Minibinder recognition of translation initiation factor 6

The target is translation initiation factor 6 from Candidatus Altarchaeota, or possibly one domain of it, and the binder is a helical miniprotein of 63 residues. All structures are modeled, and the effects on binding are estimates that no experiment has tested.

Target sequence: MTSKMHVQQVSVQGEDFIGLLGTATDAYAVLSSNFPETEALGVPIVKTRLYGTNLIGLFCVGNSNGLLLPYFISDDEIEELKKSLGEEIEIGRLMDKCTAIGNLIACNDHAAIVSPLISETKTIKKVLGVKVVQRRISGHDEVGACCVATNRGFLVHPDAEDELKKISKIFKVNGLVGSVNFGFPFVKSGLIANSNGYLAGSRTTGIELGRIDEALGFLD

Starting design: MSEDLKKLKELAKKFIENKAESLSDDLVEILIEGMIRFTDEDDKEEYFKVLKEISDYFASRPN

The starting design lies against the target mainly through its second and third helices. On helix 2, V28, I32 and I36 meet a largely nonpolar surface that includes target F17, L20, L104, F184 and F186, while D25 and R37 form salt bridges with target R203 and D141. On helix 3, F48 sits against target Y51 and F72, L51 meets target L55 and F59, and D56 pairs with target R49. Two binder loops add hydrogen bonds around target Q13 and E15. Throughout, residues belong to the binder unless marked as the target's.

Candidate 1. The mutations I36→R/L51→Y/F58→D replace three hydrophobic residues. I36 in helix 2 touches target L104, while in helix 3, L51 touches target L55 and F59, and F58 lies against target E15. Predicted affinity for this variant goes down sharply. R36 gains a salt bridge to target E142 and the new tyrosine also reaches target L58, but D58 puts a negative charge beside target E15 and loses a backbone hydrogen bond to target Q13. Repulsion is a plausible cause, although the three effects cannot be separated. The starting design remains the running best.

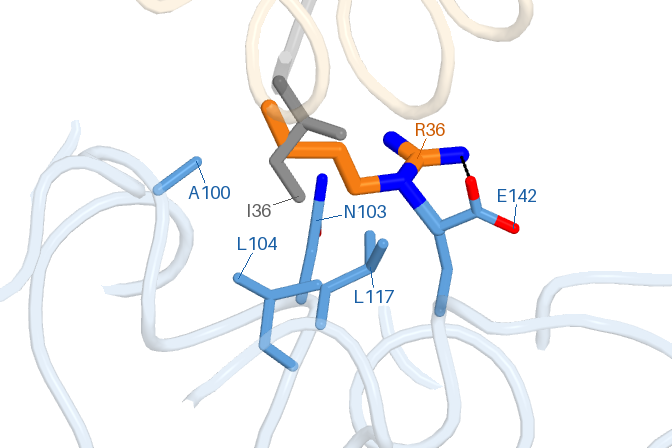
I36→R near target L104 and E142, with the old side chain in gray, the new one in orange and target residues in blue. The close-ups each come from a single predicted structure, whose polar contacts are dashed; the text counts only contacts that most of the models share.

Candidate 2. E21→Y changes a loop residue that only grazes target Q13, G14 and E15. Once it is in the sequence, affinity is expected to be lower. The tyrosine settles against target G14, an added contact that does not explain the loss. E21 is retained.

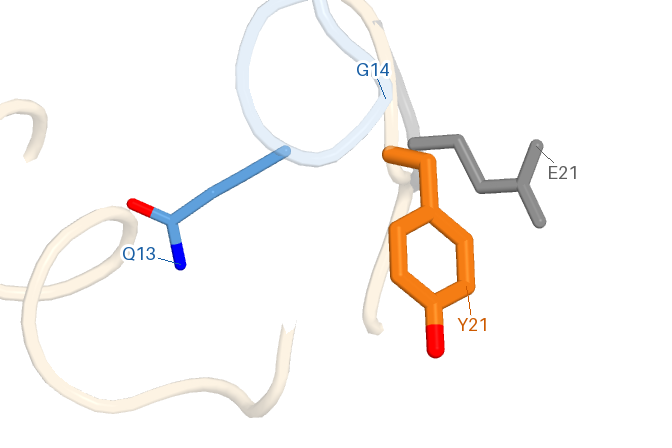
E21→Y beside target Q13 and G14.

Candidate 3. L31→R replaces a helix 2 leucine in light contact with target L58 and N103. Here, modeled binding to the target gets much worse. The variant cannot be placed reliably on the target, so its contacts are unknown. The leucine, which stays, may support the binder's own packing or occupy a space that tolerates charge poorly.

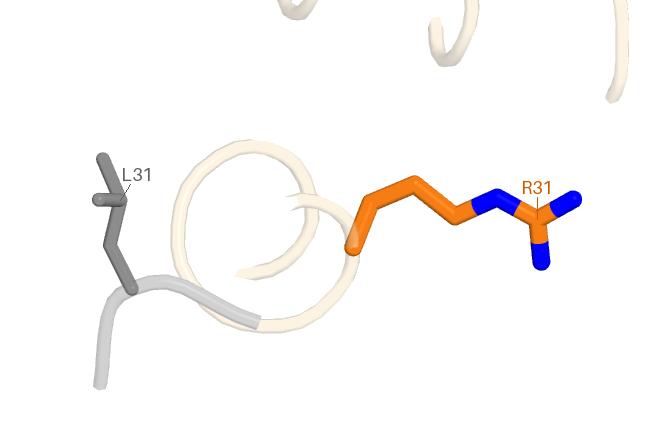
L31→R laid onto the earlier design's pose, with no target residue near enough to draw.

Candidate 4. P62→Y alters the C-terminal loop, where the proline brushes target Q13. The mutation is predicted to weaken binding. Tyrosine makes fuller contact with that glutamine, so the cost may lie elsewhere, perhaps in losing the restraint that proline places on the backbone. The running best is unchanged.

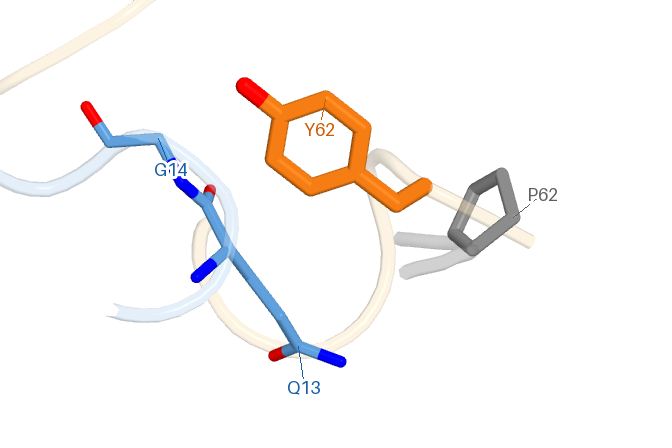
P62→Y beside target Q13 and G14.

Candidate 5. K44→N shortens a helix 3 side chain that lies at the edge of contact with target Y71, K97 and T99. Predicted affinity for the variant goes down. N44 forms a hydrogen bond to target Y71, so the contacts alone do not account for the result. Lysine's reach or positive charge may matter, and it is kept.

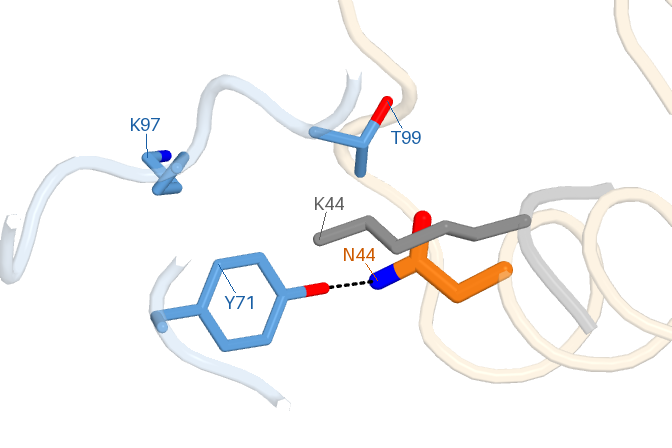
K44→N with target Y71, K97 and T99.

Candidate 6. F48→K removes a helix 3 ring that rests against target Y51, F72 and T99. With this mutation in the sequence, computed affinity is far lower. Lysine still reaches the two aromatic residues but loses target T99. A flexible, charged chain is probably a poor substitute for a flat, nonpolar ring on this patch. F48 stays.

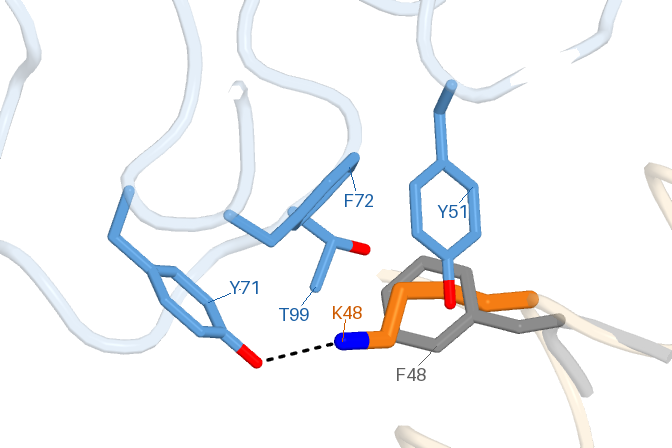
F48→K among target Y51, Y71, F72 and T99.

Candidate 7. Y47→E changes the neighboring helix 3 residue, which leans on target T99. In the model, binding to the target gets worse. Glutamate makes no lasting contact with the target, and E33 now lies near the like charge of target E142. The cost could come from the added negative charge or from the missing ring, and this comparison does not distinguish them. The mutation is dropped.

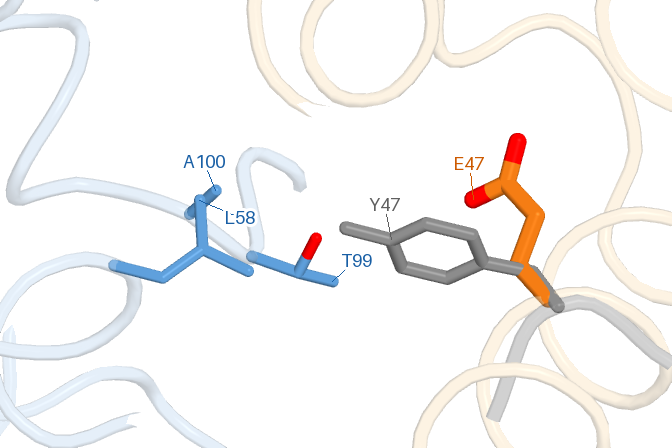
Y47→E with target L58, T99 and A100.

Candidate 8. V28→E/K44→Q/Y47→S spans both contact helices. V28 sits against target F17, L20 and F184, K44 skims target Y71, K97 and T99, and Y47 touches target T99. The combination greatly weakens predicted binding. E28 loses target L20 and approaches the negative charge of target E15, whose hydrogen bond from S22 disappears. Q44 hydrogen-bonds to target Y71 and the backbone of target K97, while S47 has no stable contact. An acid on a nonpolar patch is a likely liability, though its effect is not isolated. None of the three is kept.

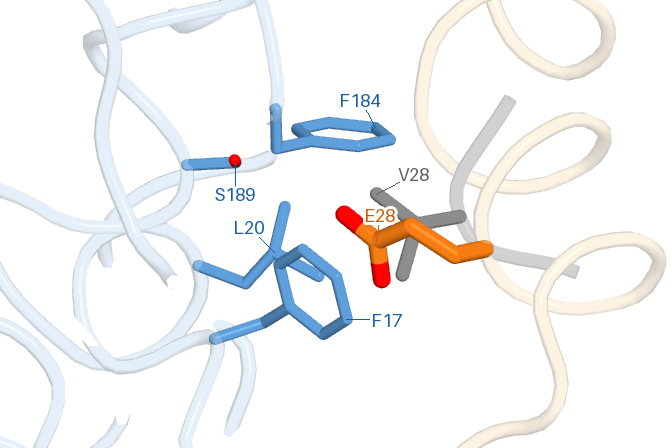
V28→E among target F17, L20, F184 and S189.

Candidate 9. I32→Q puts an amide in the middle of helix 2, where isoleucine contacts target E142, A145 and F186. Predicted affinity for this variant falls. Glutamine keeps target A145 and picks up target N103 but leaves the other two, while E29 now touches target F186. A branched hydrocarbon probably fits this partly nonpolar site better. The starting design is still the running best.

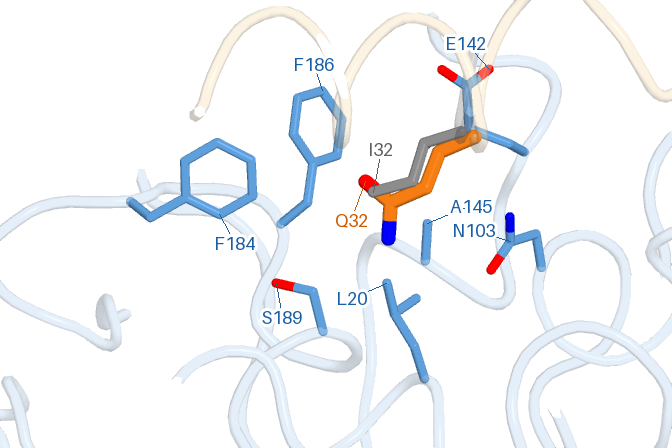
I32→Q with target N103, E142, A145 and F186.

Candidate 10. I36→N puts an amide one turn further along helix 2, where isoleucine contacts target L104. Once it is in the sequence, affinity is expected to be higher. Asparagine keeps that contact, adds target C98 and A100, and hydrogen-bonds to the backbone of target T99 and A100. Elsewhere, F48 gains contact with target F59. The short amide likely satisfies backbone groups in the target loop that a hydrocarbon cannot. This candidate becomes the running best.

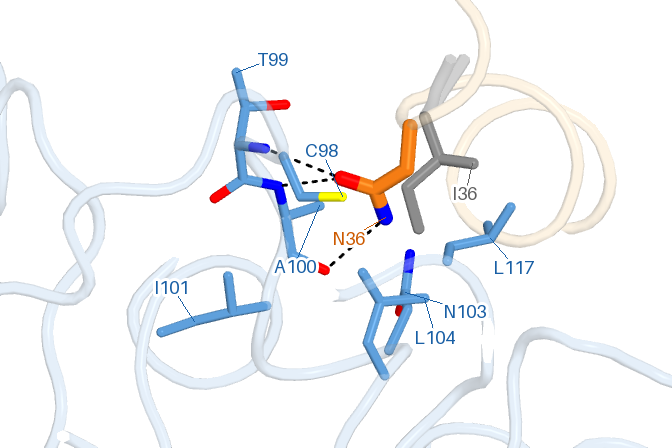
I36→N with target C98, T99, A100 and L104.

Candidate 11. F58→I changes a residue late in helix 3 that lies against target E15 and bonds through its backbone to target Q13. Modeled binding to the target gets better. Isoleucine preserves both interactions, and the differences appear elsewhere. L23 gains target F17, and E33 touches target E142 and hydrogen-bonds to target H140. Meanwhile, V28 loses target L20, F48 loses target F59, and E21 loses a backbone hydrogen bond to target E15. The smaller side chain may let the binder seat itself differently. The mutation joins N36 in the running best.

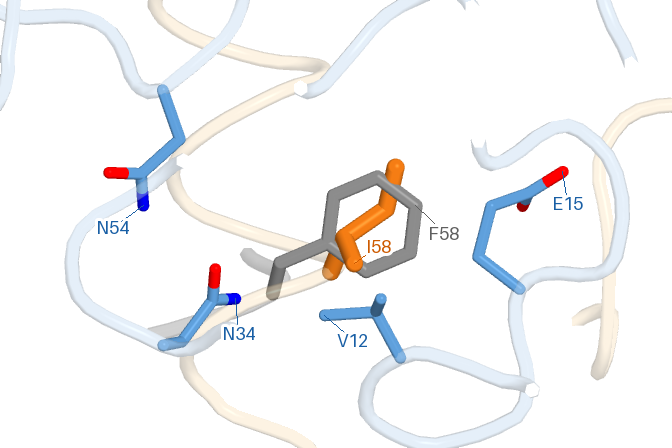
F58→I with target V12, E15, N34 and N54.

Candidate 12. In D4→E/F38→I/Y47→A, neither D4 in helix 1 nor the loop residue F38 has a lasting target contact, whereas Y47 rests on target T99. Together the mutations improve predicted binding. None of the new side chains holds a contact with the target, but V28 regains target L20, I32 adds target N103, and E33 stops packing against target E142. The benefit is presumably indirect and cannot be assigned to one mutation. The ring at position 47 is dispensable in this setting, which suggests that Y47→E suffers more from the glutamate than from the missing tyrosine. All three mutations are carried forward.

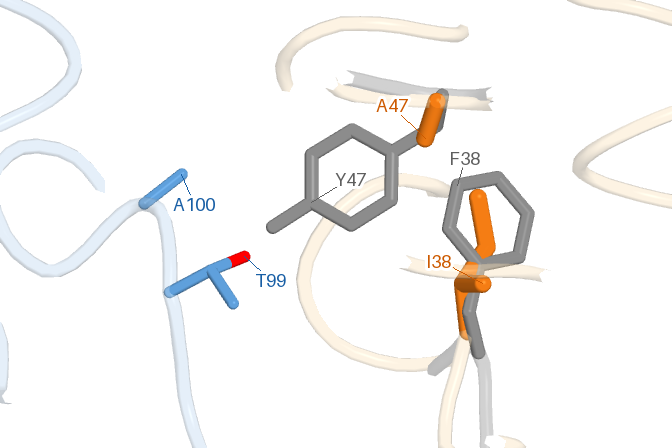
Y47→A and F38→I, shown with target T99 and A100.

Candidate 13. E21→T shortens the loop residue that lightly touches target Q13, G14 and E15. Predicted affinity for the variant stays about the same. Threonine is just as loosely engaged with these residues. The negative charge therefore seems unnecessary here, and the earlier loss with tyrosine may reflect its bulk. The running best keeps E21.

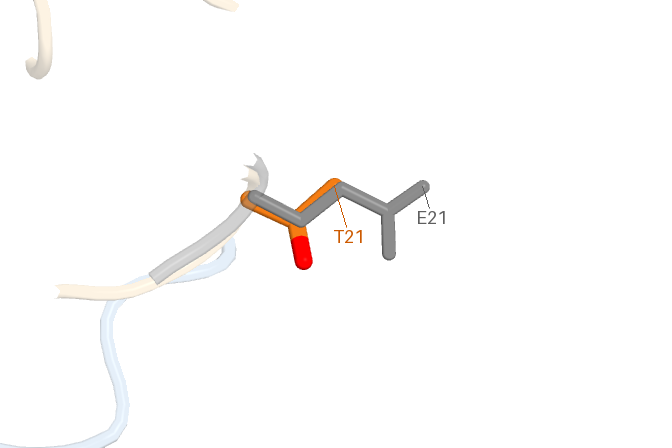
E21→T, with no target residue near enough to draw.

Candidate 14. S22→G/I32→K/S55→Q alters three separate contact points. The loop residue S22 hydrogen-bonds to target E15 and the backbone of target D16, and I32 lies among target N103, E142, A145 and F186. S55 in helix 3 touches target T53 and bonds to the backbone of target N54. With these mutations in place, computed affinity is far lower. No dependable bound arrangement emerges, so the cause is uncertain. Glycine removes a hydroxyl, lysine brings charge to a packed site, and glutamine needs more room than serine, any of which could contribute. The set is not kept.

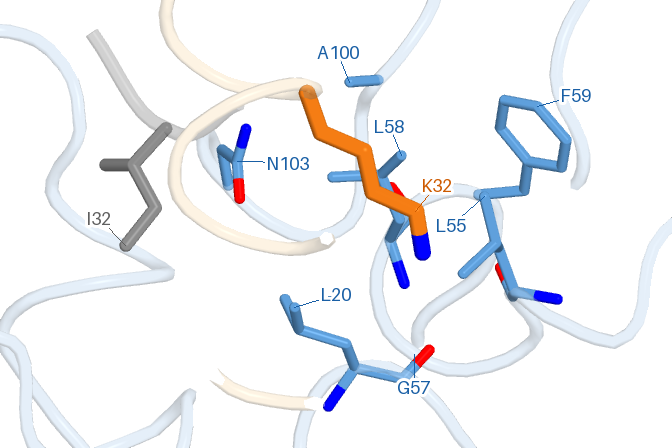
I32→K laid onto the earlier design's pose, with target L20, L58, F59 and N103 among the residues drawn.

Candidate 15. L23→A/E29→K/M35→P changes helix 2 and the loop before it. L23 contacts target E15 and F17, E29 rests on target F184, and M35 touches target A100. Modeled binding to the target stays roughly where it was. A23 keeps the backbone hydrogen bond to target E15 without the packing, K29 only grazes target F184 and F186, and P35 still meets target A100. New contacts, including I32 with target F184 and S55 with target L55, may offset the losses. Proline usually strains a helix, so its apparent tolerance here should not be generalized. The running best is unchanged.

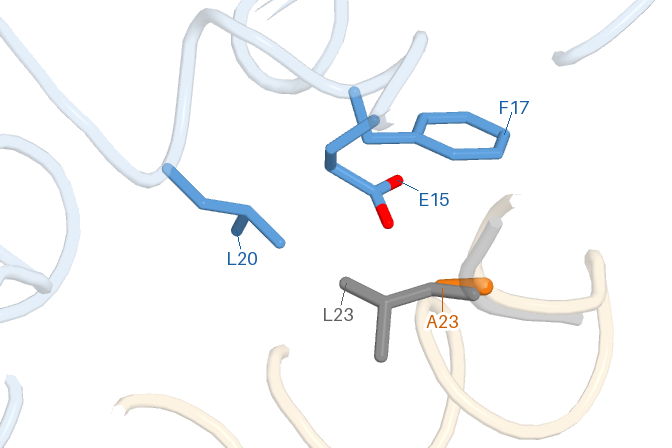
L23→A with target E15, F17 and L20.

The best design overall is candidate 12, which carries D4→E/I36→N/F38→I/Y47→A/F58→I relative to the start. Its predicted binding is far better than that of the starting design, and its interface is modeled with confidence.

Final design: MSEELKKLKELAKKFIENKAESLSDDLVEILIEGMNRITDEDDKEEAFKVLKEISDYIASRPN

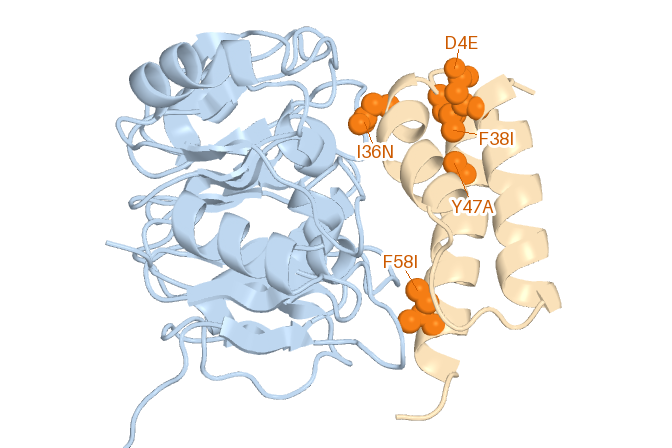
The final complex, with the target in pale blue, the binder in pale orange and side chains that differ from the start as orange spheres.

For this target, the predictions favor a nonpolar center with closely fitted polar contacts around it. Single mutations support an aromatic ring at position 48 against target Y51 and F72, isoleucine at 32 against target A145 and F186, and leucine at 31 despite its modest direct contact. At 36 they favor asparagine, which bonds to the backbone of target T99 and A100. At 58 they prefer isoleucine to phenylalanine, and K44 and P62 each fare better than the replacement tested alone.

The best model also retains hydrophobic V28 and L51, hydrogen bonds from S22 and S55, and salt bridges from D25, R37 and D56, though none of these is tested in isolation. Position 47 can be small, and positions 23, 29 and 35 tolerate change, at least in the combinations tried. The predictions disfavor positive charge at 31 or 48, glutamine at 32, glutamate at 47 and tyrosine at loop positions 21 and 62. With less certainty, they also argue against acids at 28 or 58, where the charge comes close to target E15.